# Fitting a minibinder to the helical surface of a plant hydrolase

A binding site made mostly of helices, with nonpolar side chains lying among charged and polar ones, poses a double problem. A partner has to cover the greasy surface closely without stranding a charge or a hydrogen-bonding group away from water. The target here was such a site on a putative alpha/beta hydrolase from rosids, and the partner was an 89-residue minibinder with three helices.

Target sequence: MNIESNYENWVSAFSLLVVDPNDGVSVKIFQECLKKMGVEVALSLAKTVFYCDYRNILEKVETPCTIINTSHDIVAPKSVALYMEKNIAGKVTSKVIDAYGHFPQLTSHYKLVEVLIGVLSL

Starting binder: PEDPFGWTKVLELLLEKARNHPRTYRRILVIYDVYQEVLALFDRVMDSDYPSAEEKAAAILSLVDRFFREADRRLRRLDRELGRRGGRR

The two are predicted to dock like this:
Amino acid sequence: MNIESNYENWVSAFSLLVVDPNDGVSVKIFQECLKKMGVEVALSLAKTVFYCDYRNILEKVETPCTIINTSHDIVAPKSVALYMEKNIAGKVTSKVIDAYGHFPQLTSHYKLVEVLIGVLSL
Amino acid sequence: PEDPFGWTKVLELLLEKARNHPRTYRRILVIYDVYQEVLALFDRVMDSDYPSAEEKAAAILSLVDRFFREADRRLRRLDRELGRRGGRR
């Protein structure tokens, strides 16, 4: 079993799930970054991210916050945004972009900019 | 593409929309400049050899912390400069 071949399969499947399977250009950009990073580095980063727990910090956040999600995000489902909204101490506004994936800045940058324009009163 | 994370395009679009909002424009420009510096560091880390995958991963992750610390530092400096000049916009 070729470890490099298994990593390429994982990169392909993961990229389709977290980016947008209908945006081949963005999927390719993300895949190339993961392939250059290599499996051991990517796994170490993923382990660090899964170890992070910032739940106890949310109630200390007094600054007004806008939470921006896509409508179809398997990495950050709606329950995560609802939890943040409930537990952040300051004023929270929640926005949803009708898009797929966890990276709207890559896949839906014009929709994201429209939201940001509103938030920033531009 | 130079930016696999996608923020360069978003920030460039925001700068264009903020062209008639000078305080906001300068703040976005600070974020843009720090982001570009961190992207350049990311490229160097990605192209560098590390003793272990864990150390390379830690170096990559530290760039996120570096981005927020440096952006915060420059934005606080900018806000002090704008307050000293009496600007209120």
């Amino acid at each position: 079993m070729n470890i490099e071949s298994n990593y390429e399969n994982w990169v392909s499947a993961f990229s389709l799930l977290v980016v947008d399977p209908n945006d081949g250009v963005s999927v390719k950009i993300f895949q190339e970054c993961l392939k250059k990073m290599g499996v051991e580095v990517a796994l170490s980063l993923a382990k660090t991210v899964f170890y992070c727990d910032y739940r106890n910090i949310l109630e200390k956040v007094e600054t007004p916050c806008t939470i921006i999600n896509t409508s179809h995000d398997i990495v950050a489902p709606k329950s995560v945004a609802l939890y943040m909204e409930k537990n952040i101490a300051g004023k929270v506004t929640s926005k949803v972009i009708d898009a797929y994936g966890h990276f709207p800045q890559l896949t839906s940058h014009y929709k994201l900019v429209e939201v940001l324009i509103g938030v920033l009163s531009l | 593409p130079e930016d696999p994370f996608g923020w360069t395009k978003v920030l460039e679009l925001l700068l264009e929309k903020a062209r008639n909002h000078p305080r906001t424009y300068r703040r976005i420009l600070v974020i843009y400049d720090v982001y570009q510096e961190v992207l350049a560091l990311f490229d160097r880390v990605m192209d560098s050899d590390y003793p272990s995958a864990e150390e390379k991963a830690a170096a990559i992750l530290s760039l996120v912390d570096r981005f927020f610390r440096e952006a915060d530092r420059r934005l606080r400096r900018l806000d002090r400069e704008l307050g000293r000049r009496g600007g209120r916009r």

All complexes were modeled, so both the structures and the binding outcomes are predictions, not measurements. Each step mutated the template, meaning the best design so far, and was compared with it.

At the outset, the binder's first helix and adjoining loops lay along target residues Q105 to L122. Its second helix met target C33, K36 and M37, and its third covered target E40 to T48.

## H to A at position 21

Alanine at 21 was predicted to be tolerated, and the template stayed as it was. In the loop after the first helix, H21 had rested against target L122, which alanine only grazed. The ring's contact therefore seemed dispensable.

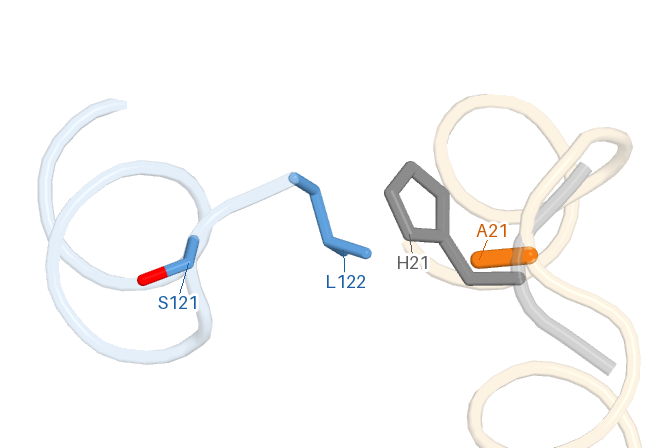
H to A at position 21 near target S121 and L122, with the old side chain gray, the new one orange and target residues blue. Throughout, dashed lines are the polar contacts of just the one model drawn; the text counts only contacts that most of the models share.

## G to I at position 87

Isoleucine at 87 was predicted to be advantageous, and this design became the template. Neither residue made lasting contact with the target from the C-terminal tail. A branched side chain restricts the backbone more than glycine does, but the contacts did not explain the gain.

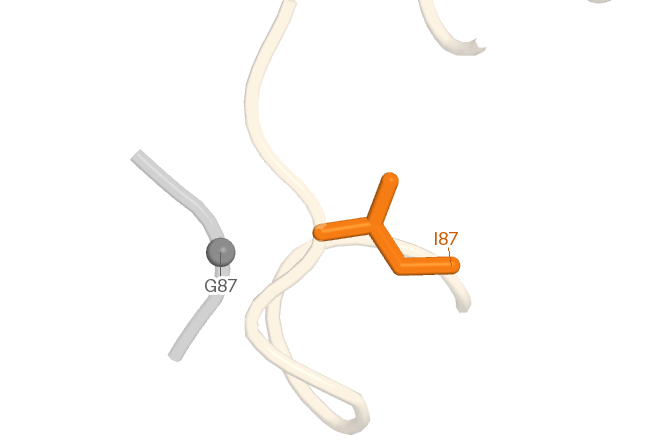
G to I at position 87, with no target residue close enough to show.

## I to L at position 60

Leucine at 60 ranked level with the template and was not adopted. Both isomers leaned from the third helix onto target L45, suggesting that this nonpolar contact accepted either branching pattern.

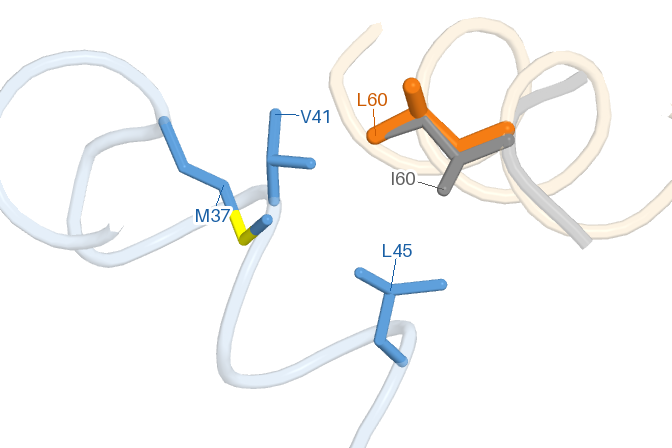
I to L at position 60 beside target M37, V41 and L45.

## E to R at position 2

Reversing this charge was expected neither to help nor to hurt, so E2 stayed. In the N-terminal loop, E2 had sat near the like charge of target E32, and arginine formed a salt bridge there instead. Exposed ion pairs compete with water, which may be why the better match earned nothing.

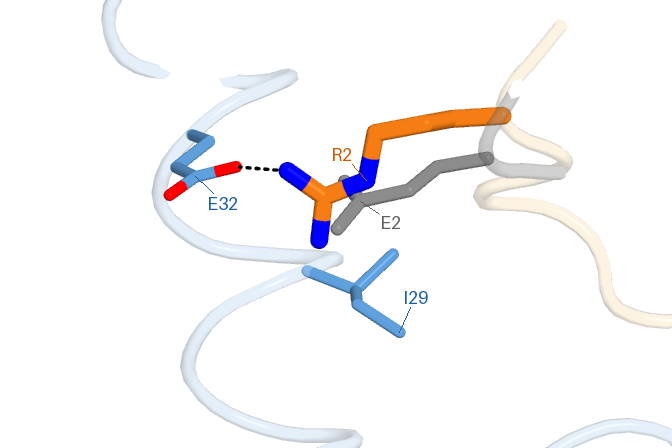
E to R at position 2 near target I29 and E32.

## F to I at position 42, A to I at 53 and A to Y at 57

Together these mutations were computed to be neutral, leaving the template unchanged. On the second helix, I42 gave up the contact F42 had made with target C33. On the third, I53 still met target E40 and V41, while Y57 kept target S44 and L45 and added a hydrogen bond to T48.

Elsewhere, binder E2 reached target I29, binder F5 reached target C33, and binder D43 formed a salt bridge with target K36, but binder L61 lost target T48. Gains and losses may have canceled.

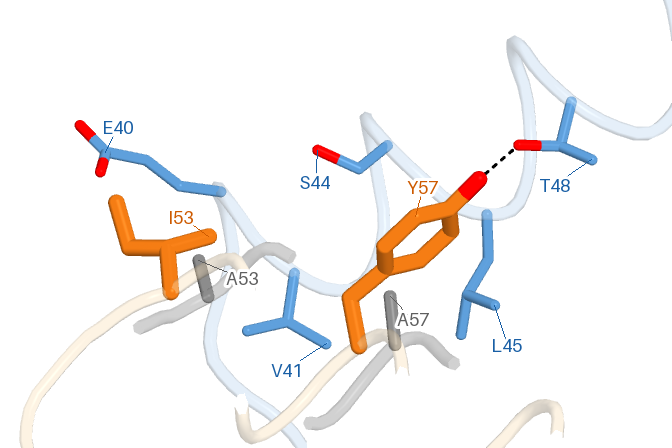
A to Y at position 57 and A to I at 53, facing target E40, V41, S44, L45 and T48.

## L to M at position 13, L to R at 14 and A to F at 18

This combination was predicted to be severely damaging and was discarded. In the template's first helix, L13 covered target Y110 and V113, L14 met target L116, and A18 met target L122. The variant could not be placed reliably on the target. A charge facing leucine or a ring in alanine's space could each disrupt packing, though neither was tested alone.

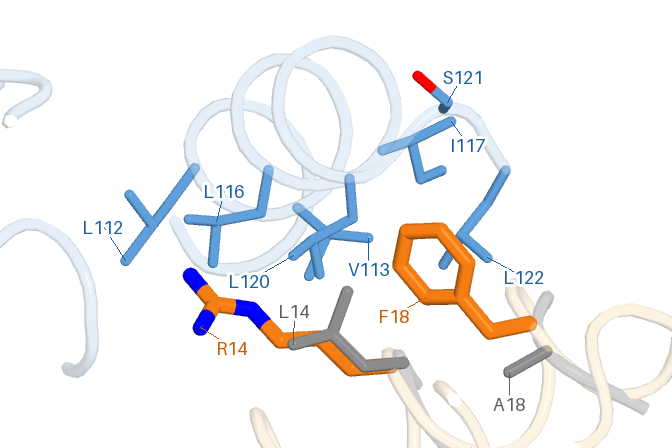
L to R at position 14 and A to F at 18, laid onto the earlier design's pose near target L116, I117, L120 and L122.

## I to L at position 60, L to V at 78 and R to D at 89

The design with these three mutations ranked higher and became the template, carrying all of them forward alongside I87. L60 met target L45 just as isoleucine had. Position 78 in the third helix and position 89 at the tail's end had no persistent target contact before or after.

Since L60 alone had been neutral, the gain probably involved the other mutations or the combination. Aspartate reduced the positive charge of an arginine-rich tail, but the interface offered no explanation.

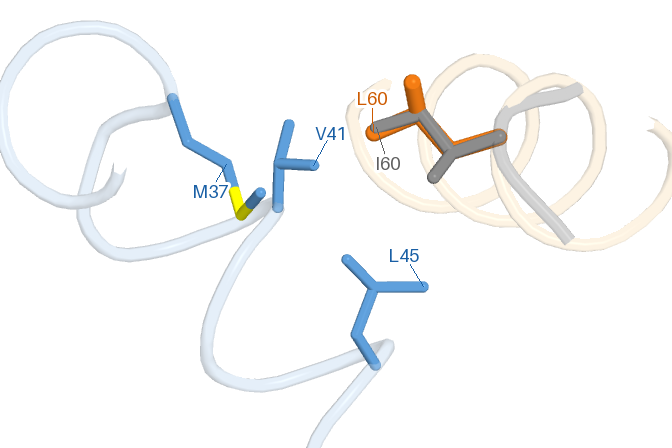
I to L at position 60 against target M37, V41 and L45.

## K to R at position 9

Arginine at 9 was predicted to be tolerated and was not kept. It preserved the first helix's contact with target H109, and its guanidinium added a hydrogen bond to target Y110. That bond may simply have replaced one to water.

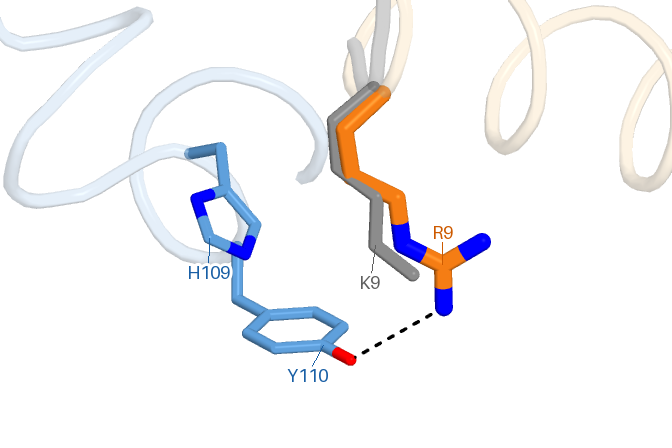
K to R at position 9 beside target H109 and Y110.

## E to D at position 55, R to Y at 66 and R to A at 77

These mutations left the ranking essentially unchanged, and the template stood. All lay in the third helix without engaging the target in either form, consistent with the lack of effect.

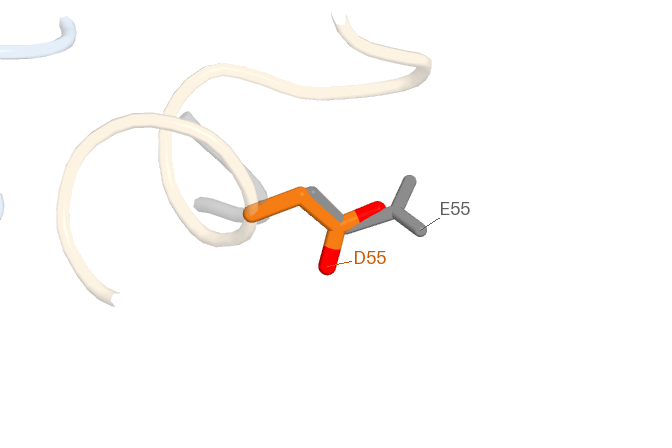
E to D at position 55, with no target residue in range.

## F to M at position 5

Methionine at 5 was computed to be neutral, so F5 remained. Both residues made a backbone hydrogen bond from the N-terminal loop to target Q105. Such a bond depends on the path of the main chain, and evidently did not need the aromatic ring.

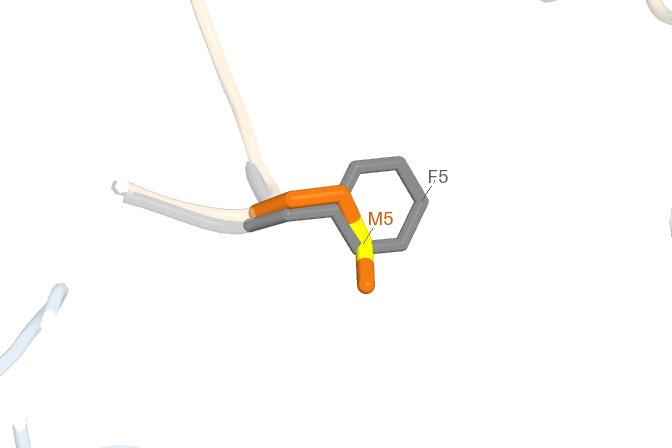
F to M at position 5, with no target residue near enough to draw.

## R to A at position 77

On its own, alanine at 77 was expected to make little difference and was set aside. Neither side chain held onto the target, and removing this charge from the third helix brought no apparent benefit.

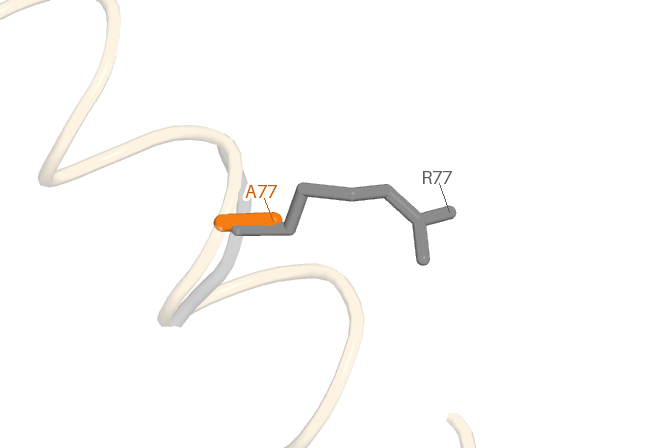
R to A at position 77, with no target residue nearby.

## D to E at position 3, H to M at 21 and L to Y at 60

This set ranked far lower and was dropped. Position 3 traded a glancing contact with target L106 for one with I29, and M21 still met target L122. Y60 spread beyond target L45 onto M37 and V41. Meanwhile, binder A18 and T24 lost target L122, and binder M46 lost target M37. The large ring may have wedged the surfaces apart, although its effect was not isolated.

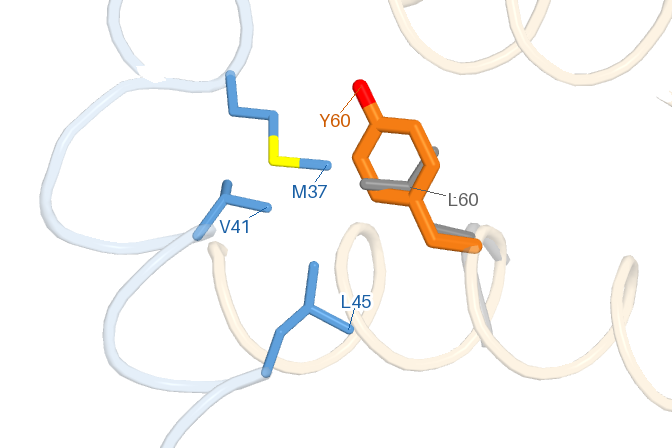
L to Y at position 60 among target M37, V41 and L45.

## F to Y at position 5, G to W at 6 and A to K at 18

These mutations were computed to be highly unfavorable, and none was retained. In the template, F5 bonded to target Q105 through its backbone, G6 skimmed target Q105 and L106, and A18 met target L122. The variant had no dependable bound arrangement. Tryptophan might have crowded the loop, or lysine might have brought charge against a nonpolar patch.

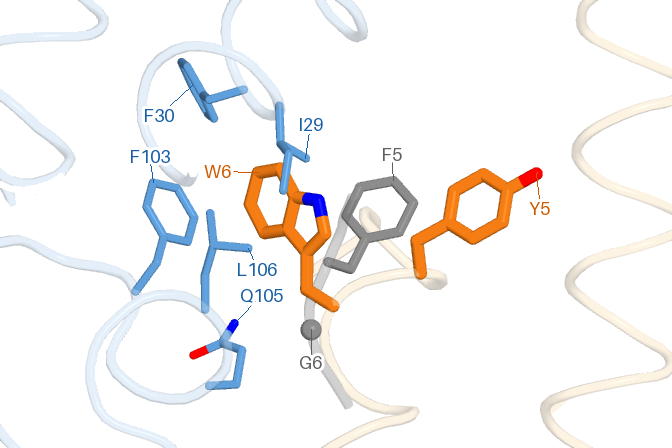
G to W at position 6 and F to Y at 5, near target I29, F30, F103, Q105 and L106.

## D to N at position 3, M to G at 46 and L to K at 61

The three mutations were expected to hurt, so the template was kept. N3 brushed target I29 as well as L106. G46 abandoned methionine's contacts with target K36 and M37, and K61 kept target T48 but lost L45. Binder F42 also left target C33. Lost nonpolar coverage was a plausible cause, perhaps compounded by glycine loosening the second helix.

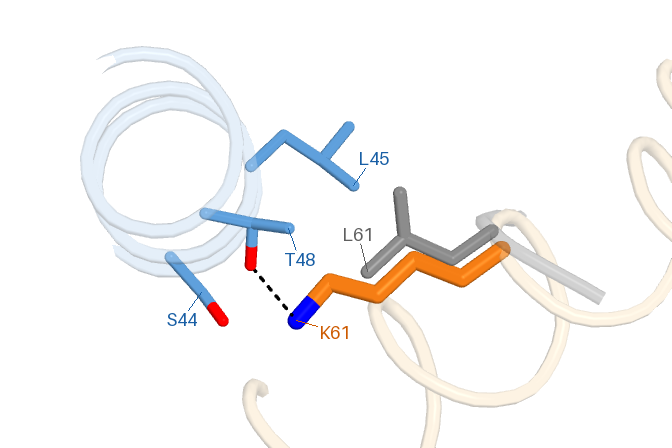
L to K at position 61 near target S44, L45 and T48.

## I to L at position 28

Leucine at 28 ranked alongside the template, which stayed in place. This second-helix position had no regular target contact with either isomer, so the interface had little to respond to.

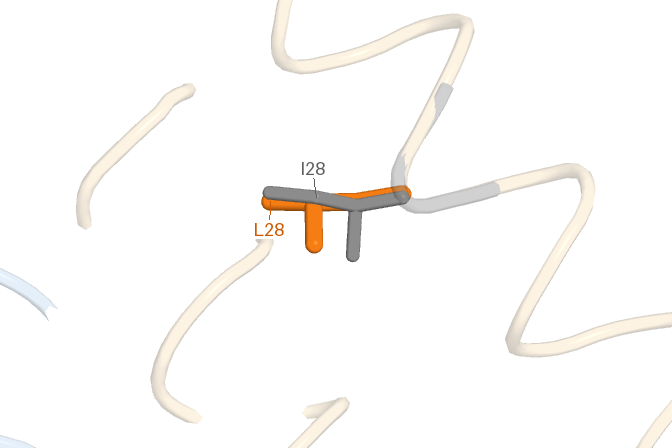
I to L at position 28, with no target residue within view.

## E to H at position 2, A to E at 18 and A to V at 57

Combined, these mutations were predicted to be very damaging and were rejected. H2 lost glutamate's faint touch on target I29, E18 remained against target L122, and V57 added target V41 to its contacts with S44 and L45. The binder shifted, and its H21 lost target L122.

A carboxylate against leucine was a reasonable suspect. Size alone at 57 seemed less likely, since tyrosine had been accommodated there, though with different accompanying mutations.

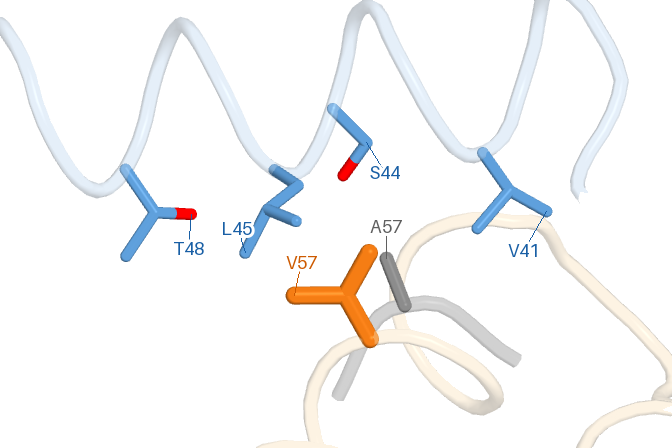
A to V at position 57 facing target V41, S44, L45 and T48.

## D to E at position 43

Glutamate at 43 was predicted to be tolerated, and D43 stayed. Although target K36 lay near this part of the second helix, neither acid formed a stable contact with it.

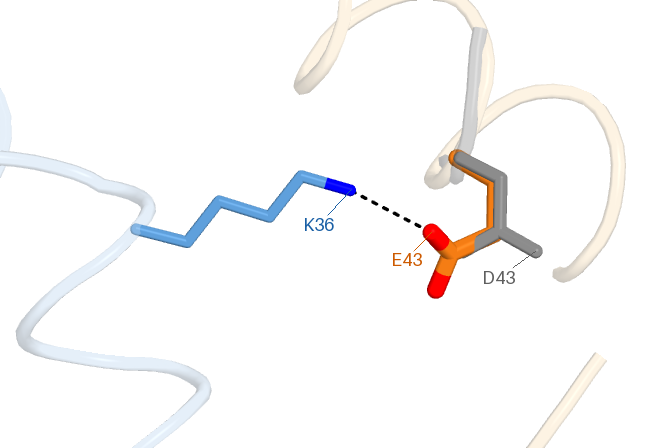
D to E at position 43 near target K36.

## A to N at position 53

Asparagine at 53 was computed to be neutral and was not taken forward. Like alanine, it sat against target E40 and V41. This partly polar spot apparently had room for an amide, as it had for isoleucine.

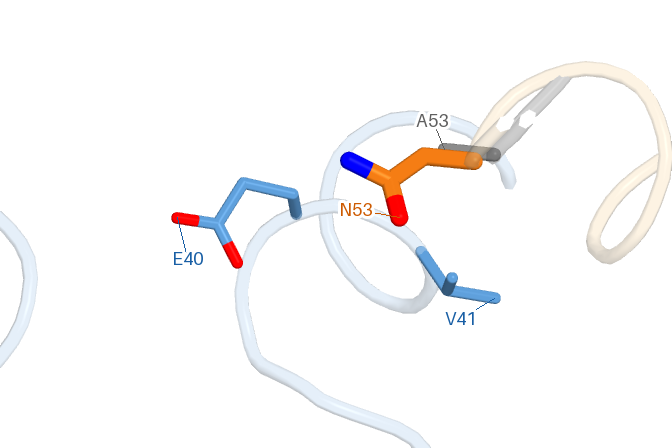
A to N at position 53 beside target E40 and V41.

## G to L at position 6

Leucine at 6 was predicted to be damaging, so glycine remained. Where G6 had only skimmed target Q105 and L106, leucine pressed against L106. Binder F5 gained target F30 but lost its backbone hydrogen bond to Q105, and binder F42 lost target C33. The side chain probably displaced the loop, costing more than the new packing returned. That reading also fitted the earlier variant containing W6.

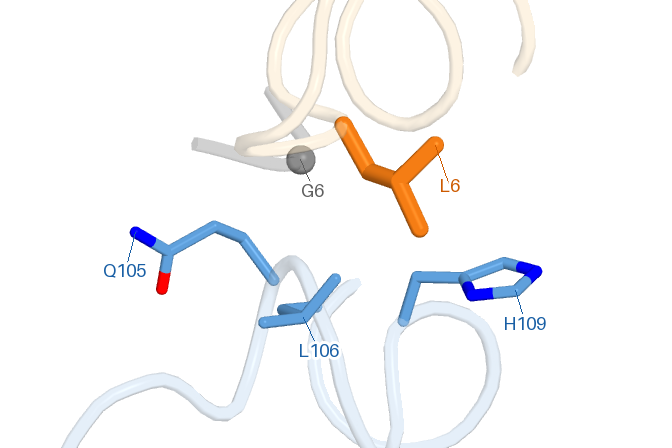
G to L at position 6 near target Q105, L106 and H109.

## The best design and what the target favors

The best design carried I to L at position 60, L to V at 78, G to I at 87 and R to D at 89. It ranked far higher than the start, with a confidently modeled interface. Its contacts matched the starting ones, so they did not account for the improvement.

Final binder: PEDPFGWTKVLELLLEKARNHPRTYRRILVIYDVYQEVLALFDRVMDSDYPSAEEKAAALLSLVDRFFREADRRLRRVDRELGRRGIRD

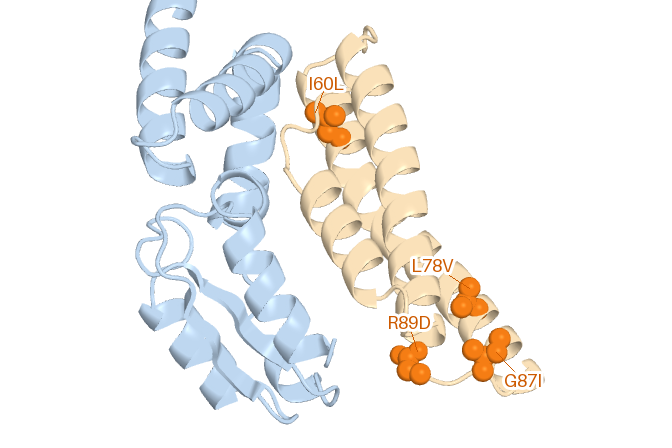
The final complex, with the target pale blue, the binder pale orange and side chains that differ from the start as orange spheres.

The predictions favored preserving nonpolar coverage. On the first helix, binder W7, V10, L13 and L14 covered the patch around target L112, V113 and L116, with a small alanine at 18 against target L122. Binder M46 covered target M37, beside a salt bridge from binder D47 to target K36. Target L45 was well served by leucine or isoleucine at binder position 60 and leucine at 61. Glycine at binder position 6 appeared to let the backbone of residue 5 reach target Q105.

Binder positions 2, 5, 9, 21 and 53 accepted alternatives, and added polar bonds brought no predicted gain. The clearest thing to avoid was bulk at position 6. On the weaker evidence of combined mutations, the predictions also argued against charge at 14 or 61, large or charged residues at 18, tyrosine at 60 and glycine at 46.